# Substitutions in a minibinder for phosphoenolpyruvate carboxykinase

The target is phosphoenolpyruvate carboxykinase from Ketogulonicigenium.

Target sequence: MRIAAQLLTGLALAAGLAAPAMAQSQRNTAGVDIGAVCPSGFTSTATAATVPVLAWTDHVPASPGFGFATRANVNVPAGSGDLVLTLTRPTLDGGTTQEQFRQQINGQGVSAFAYTFATPDETVAGTWRLVAEAGGAQIYTAEVTVYTPGANDSLIASCS

Starting minibinder: MEKFKDLPNIIAKGSELPDLGIVEFKVTKISKNAIVVKFKGENGDSNQIFHSSEDPDELDEMTKEEIKEFAKELLEEYIEELKQ

Backbone model:
Amino acid sequence: MRIAAQLLTGLALAAGLAAPAMAQSQRNTAGVDIGAVCPSGFTSTATAATVPVLAWTDHVPASPGFGFATRANVNVPAGSGDLVLTLTRPTLDGGTTQEQFRQQINGQGVSAFAYTFATPDETVAGTWRLVAEAGGAQIYTAEVTVYTPGANDSLIASCS
Amino acid sequence: MEKFKDLPNIIAKGSELPDLGIVEFKVTKISKNAIVVKFKGENGDSNQIFHSSEDPDELDEMTKEEIKEFAKELLEEYIEELKQ
């Protein structure tokens, strides 16, 4: 269907606010789509695969309630067990912390992940790194630059 | 006593829910009509559930303690669904 068609089809159709896909075509560096998510995008009916993406970018503001989503086509070898996503993120004290999430994907599928900055200790600028592994093998990685927004940040303003 | 509509982002930090296999949870306001409940299970895995209200008045008049109890109910429903 429309699985791997990233630049011209999904983005151009998805939102009235979306720029043309070519103007925002640099989504990620490792074959993982990364996008910013407004606080209003996190609803009880949204999934990581369906959460509305404000902009396809790996630069996301450290703003309360904001977040990001990642989407990757994967092939998880049979017998590998669950896909384990380890998120390494900065802490307020200048260190890092890790959180683990599990996904059941067997064979070809989509690994979709979303994260909201729900507390001050999660609203921390720095490099956030997501590593997905199955059976001890790395399946994909993603890096998100969470930045300190200025007073008139355009992404934050777009969520008003 | 403060109500949801007037609460800041962080509403409550979690206590153990041993009957549910949860070692900690947090409840956070993420918009005027939505919360997220983030929790860690006994196996060390993190999880989250979102609740948004289509009725804006559902959450508005809840106190911090009422929101915390509501979050526990959401967690109970989630865990019960996993058994089925």

All structures and changes in binding described here come from computation, not from experiment.

## Binder strands 3 and 4

The first candidate carries K38L, on the binder's third strand, and its predicted binding is weaker than that of the starting design, which serves as the template. Binder Lys38 hydrogen-bonds to the backbone of target Thr116, lies against Ala118 and Glu122, and forms a salt bridge with the latter. Leucine has neither a charge nor a side-chain donor, which probably explains why the candidate has no reliable placement on the target.

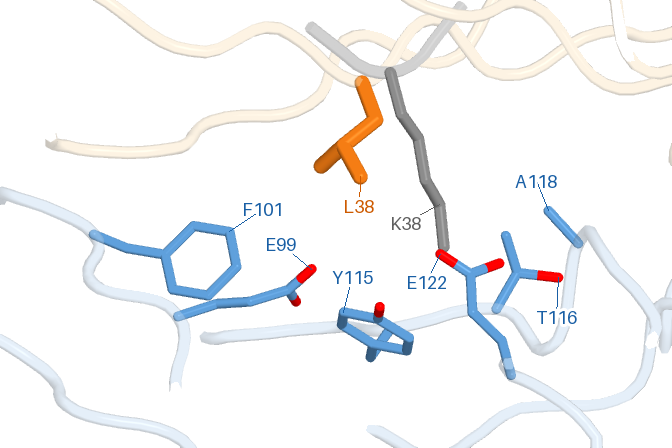
K38L near target Thr116, Ala118 and Glu122, with the old side chain in gray, the new one in orange and target residues in blue. Dashes in these pictures mark polar contacts in a single prediction; the text follows the consensus of the predictions, so the two can differ.

With S46W, on strand 4, the modelled interaction gets weaker. Binder Ser46 rests against target Phe101 and makes a backbone-to-backbone hydrogen bond with Gln100. The tryptophan candidate's position is uncertain, but a large ring may be hard to fit where two main chains come so close.

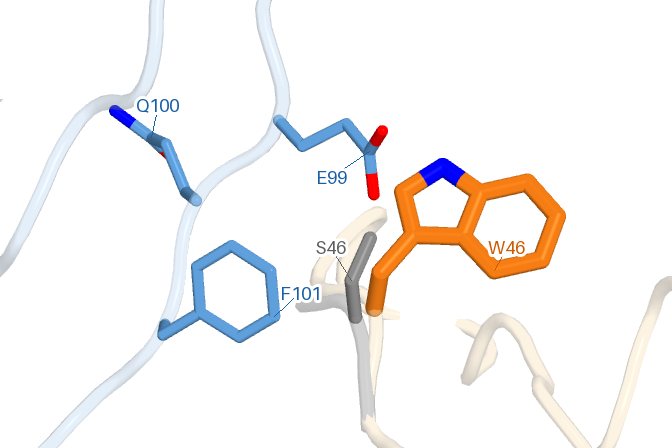
S46W, laid onto the template's pose, beside target Glu99, Gln100 and Phe101.

The substitution V36T underperforms in silico. In the template, Val36 of strand 3 packs against target Thr116. Threonine keeps roughly the shape of valine but trades a methyl for a hydroxyl, and no clear binding mode emerges, suggesting that this contact prefers a nonpolar surface.

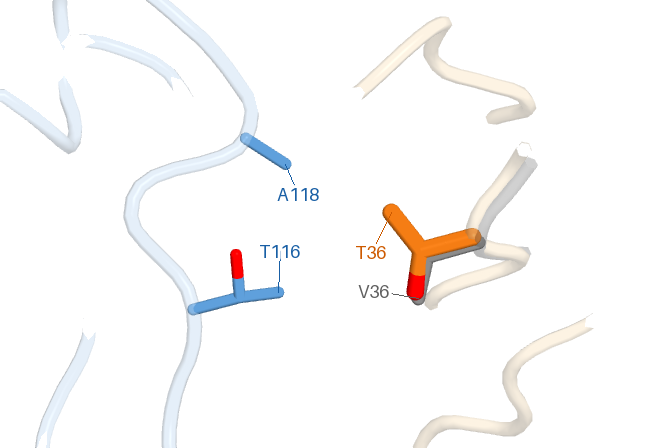
V36T beside target Thr116 and Ala118.

Two strand 4 substitutions, Q48V and F50Y, together weaken predicted binding. Binder Gln48 hydrogen-bonds to the backbone of target Ala114, while Phe50 sits against target Phe42 and Thr116. Valine cannot make that hydrogen bond, and tyrosine adds a hydroxyl to a nonpolar contact. Either could be responsible, and the complex is too uncertain to help distinguish them.

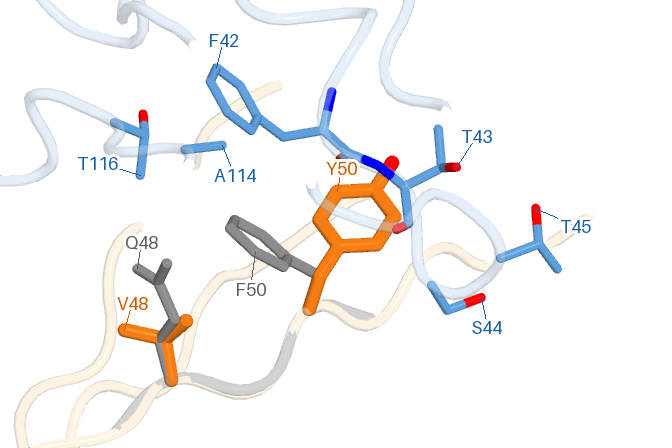
Q48V and F50Y, laid onto the template's pose, near target Phe42, Ala114 and Thr116.

Next comes D45F, also on strand 4, and the modelled interaction gets much stronger. Binder Asp45 touches target Arg102 and forms a salt bridge with it. Phenylalanine gives up the charge pair but spreads across target Val84, Gln100, Phe101 and Arg102. An exposed salt bridge often contributes little because water competes for both charges, so covering this broader patch is plausibly worth more. Elsewhere, binder Ser52 gains a backbone hydrogen bond to target Ser44, and Lys38 loses contact with target Ala118. This candidate becomes the template.

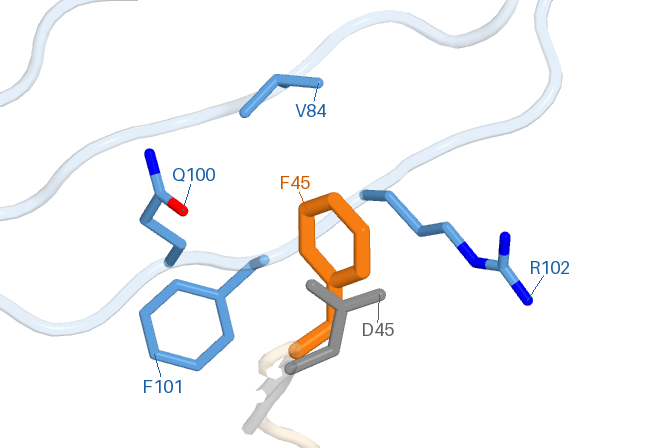
D45F among target Val84, Gln100, Phe101 and Arg102.

When K13R and V36P are added together, predicted binding is far weaker. Binder Lys13 lies in a loop and has no lasting contact with the target, whereas Val36 meets target Thr116. Proline lacks a backbone NH and tends to disrupt strands, making it the likelier reason that the candidate cannot be placed reliably, although the two changes are not separated.

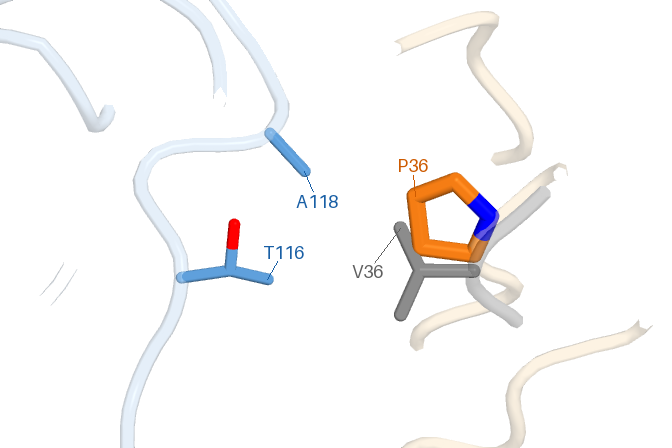
V36P beside target Thr116 and Ala118.

A candidate with F50W alone outperforms the template in silico and replaces it. Binder Phe50 lay against target Phe42 and Thr116; tryptophan keeps Phe42, reaches Thr47 and Ala114, and hydrogen-bonds to Thr116. The indole offers both a wider face and an NH donor, which appears to suit this mix of nonpolar groups and hydroxyls.

Neighbouring contacts adjust as well. Binder Gln48 moves its hydrogen bond from the backbone of target Ala114 to that of Thr116 and settles against Tyr115. Binder Ile30 meets target Gly65, while Ser52 loses its backbone hydrogen bond to target Ser44.

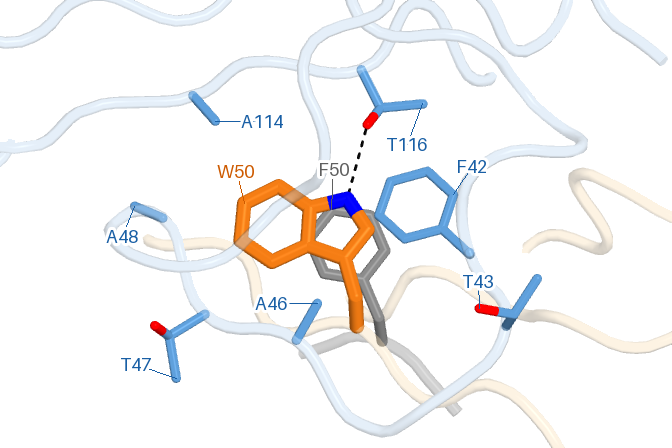
F50W among target Phe42, Thr47, Ala114 and Thr116.

## Around target Pro39 and Phe42

S52P, on strand 4, makes the modelled interaction weaker. Binder Ser52 touches target Phe42, whereas proline touches Thr43 instead. Binder Ile30 also comes away from target Gly65, and Val36 from target Thr116. These more distant losses suggest that proline's constrained backbone shifts the way the sheet sits on the target.

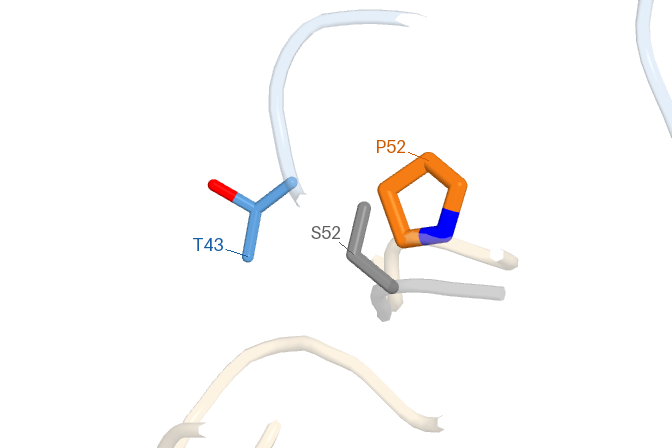
S52P beside target Thr43, with the old binder laid onto the new pose.

Predicted binding is also weaker with N33G, in a binder loop. Neither asparagine nor glycine has a persistent contact with the target, so the contacts do not explain the result. Greater loop flexibility is one possibility.

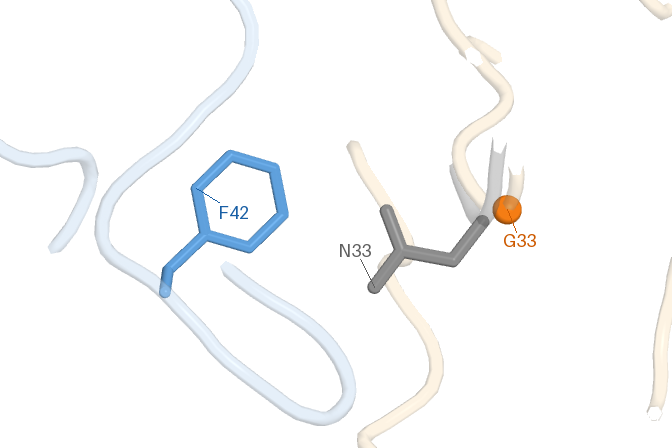
N33G, shown with target Phe42.

The S52L candidate underperforms in silico. Like the serine it replaces, binder Leu52 lies against target Phe42, and it finds no new partner. The contacts give no clear cause, though they suggest that extra nonpolar bulk alone brings no benefit here.

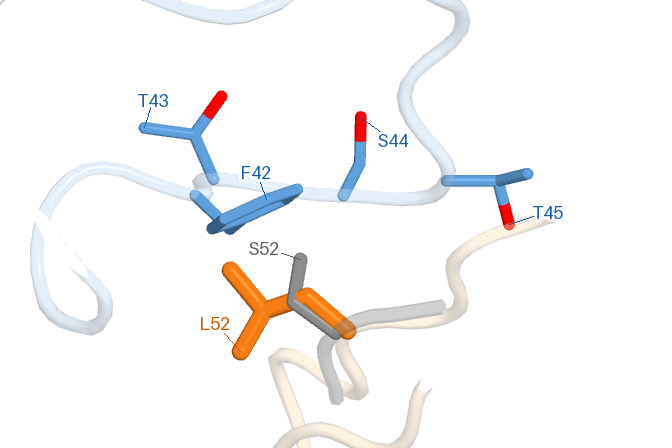
S52L near target Phe42, Thr43, Ser44 and Thr45.

With S31Y, on strand 2, the modelled interaction gets much weaker. Binder Ser31 only grazes target Pro39 in this template, yet the tyrosine candidate has no dependable binding mode. A position with little contact need not have spare room, and the ring may crowd the target loop.

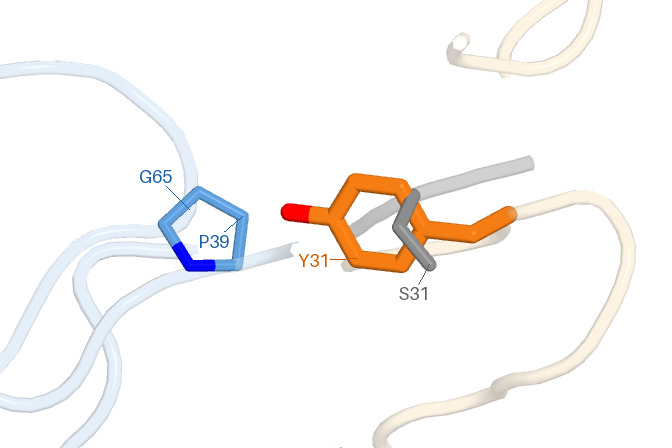
S31Y, laid onto the template's pose, near target Pro39 and Gly65.

## Around target Thr116 and Arg102

Combining K38P with Q48E gives far weaker predicted binding. Binder Lys38 and Gln48 both hydrogen-bond to the backbone of target Thr116; the lysine also pairs with Glu122, and the glutamine leans on Tyr115. Proline removes the charge and may distort strand 3, while glutamate replaces an amide with a charged group that cannot normally donate a hydrogen bond. The complex is poorly defined, and neither substitution can be singled out.

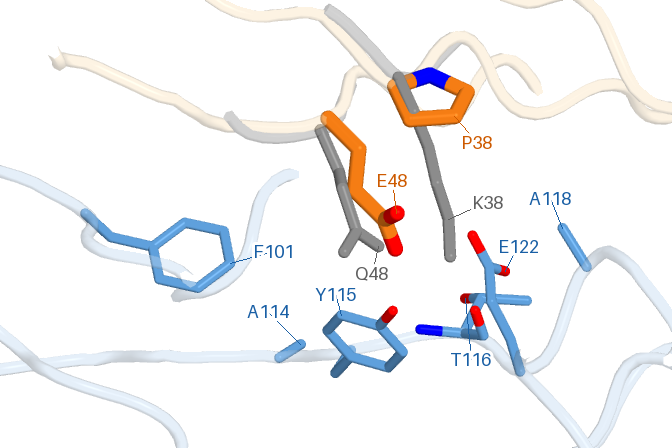
K38P and Q48E, laid onto the template's pose, near target Tyr115, Thr116 and Glu122.

F45L underperforms the template in silico. Where binder Phe45 covers target Val84, Gln100, Phe101 and Arg102, leucine just brushes Arg102. The adjacent binder Ser46 also loses its backbone hydrogen bond with target Gln100. Hydrophobicity alone seems insufficient: the flat ring probably helps hold this end of the strand against the target.

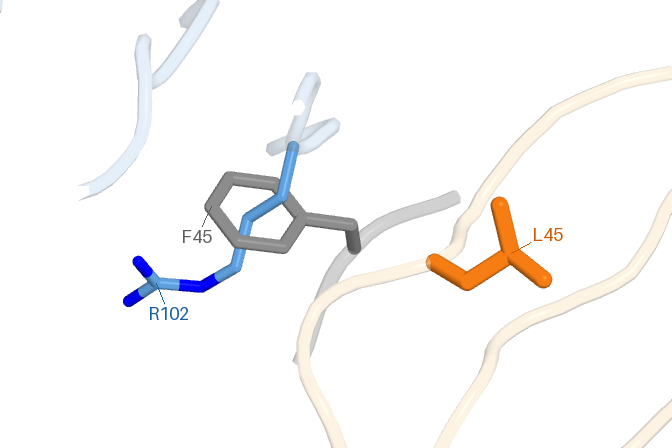
F45L beside target Arg102, with the old binder laid onto the new pose.

With F45Q at the same position, predicted binding is much weaker. Binder Gln45 packs against target Arg102 but misses the rest of the patch. Aspartate, leucine and glutamine all reach only the arginine, and the two polar residues fall furthest behind phenylalanine. This pattern points to a preference for a broad, nonpolar ring.

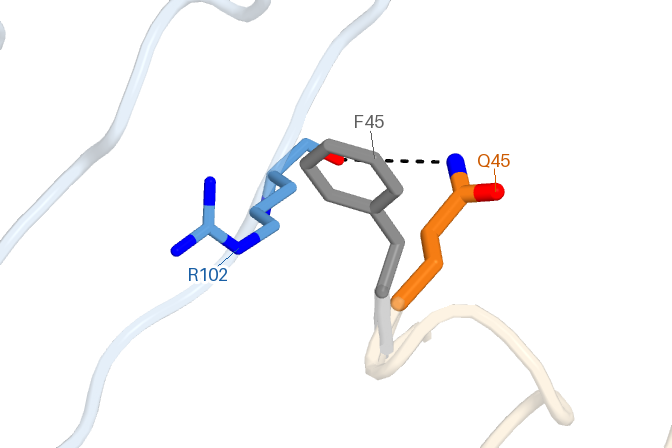
F45Q beside target Arg102, with the old binder laid onto the new pose.

## The target loop from Pro39 to Thr43

I11E and S52K are introduced together, and the modelled interaction gets stronger, so both pass into the template. Binder position 11, on strand 1, makes no sustained target contact as either isoleucine or glutamate. At position 52, serine only rested on target Phe42, whereas lysine lies along Phe42 and Thr43 and hydrogen-bonds to the backbone of Phe42. A long chain with a polar tip could offer what leucine and proline do not. That makes S52K the more evident explanation, but it is not tested alone, and I11E may contribute indirectly.

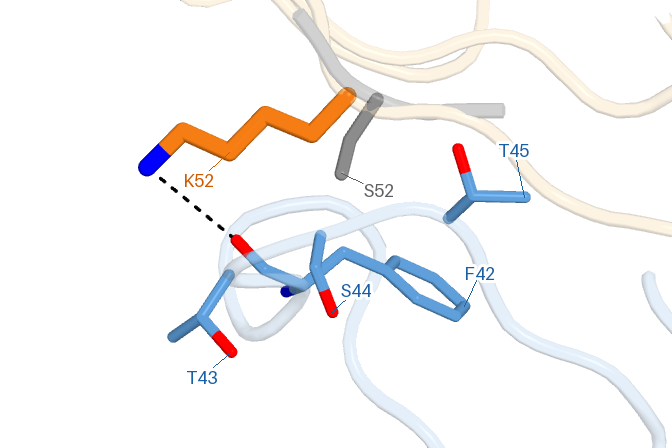
S52K beside target Phe42, Thr43, Ser44 and Thr45.

S31V weakens predicted binding. In the current template, binder Ser31 both touches target Pro39 and hydrogen-bonds to its backbone. Valine keeps the touch but loses the bond. Taken with the tyrosine result, this suggests that the site suits a small side chain bearing a hydroxyl.

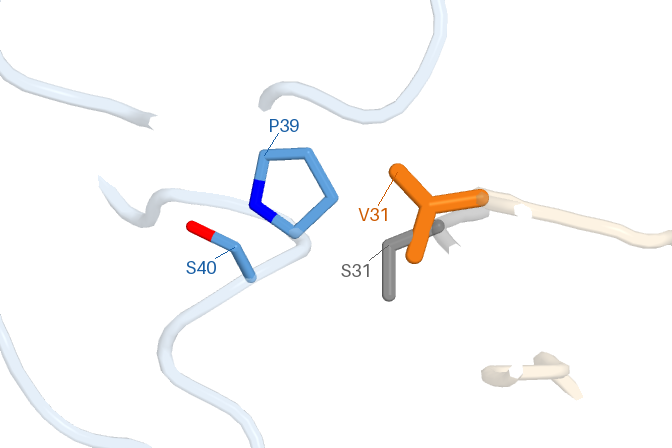
S31V beside target Pro39 and Ser40.

## The interface as a whole

The best design carries I11E, D45F, F50W and S52K. Its predicted binding is far stronger than that of the starting design, and its interface is modelled with confidence.

Final minibinder: MEKFKDLPNIEAKGSELPDLGIVEFKVTKISKNAIVVKFKGENGFSNQIWHKSEDPDELDEMTKEEIKEFAKELLEEYIEELKQ

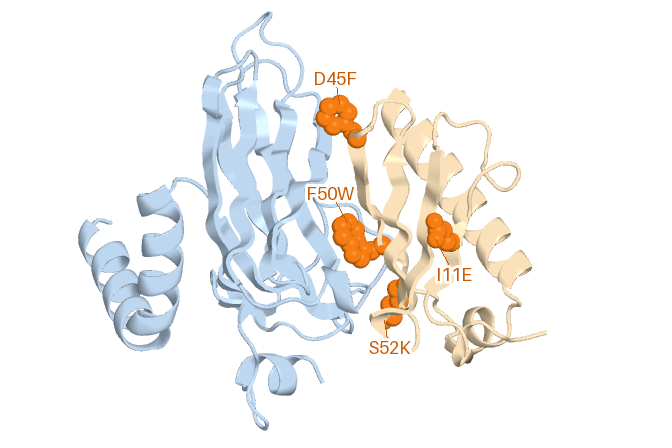
The final complex, with the target in pale blue, the binder in pale orange and side chains that differ from the start as orange spheres.

The predictions favor a binder sheet with two aromatic anchors on strand 4. Position 45 is best served by phenylalanine, spanning target Val84, Gln100, Phe101 and Arg102. Position 50 does best with tryptophan, which in the final model packs against target Phe42, Ala46, Thr47, Val51 and Ala114 and hydrogen-bonds to Thr116.

Around these anchors, the models favor polar side chains that reach the target's backbone: binder Lys38 and Gln48 at target Thr116, a small Ser31 at Pro39, and Lys52 at Phe42. Binder Lys38 also supplies the positive charge for target Glu122. The evidence for Gln48 and Lys52 is less direct, since it rests on paired substitutions. Position 36 appears to need a nonpolar side chain such as valine, and position 46 a small one such as serine, which lets the main chains meet.

The predictions argue against proline in the contacting strands, bulky rings at binder positions 31 and 46, smaller or polar residues at 45, and glycine at 33. They also discourage trading hydrogen-bonding side chains at 31 and 38 for purely nonpolar ones.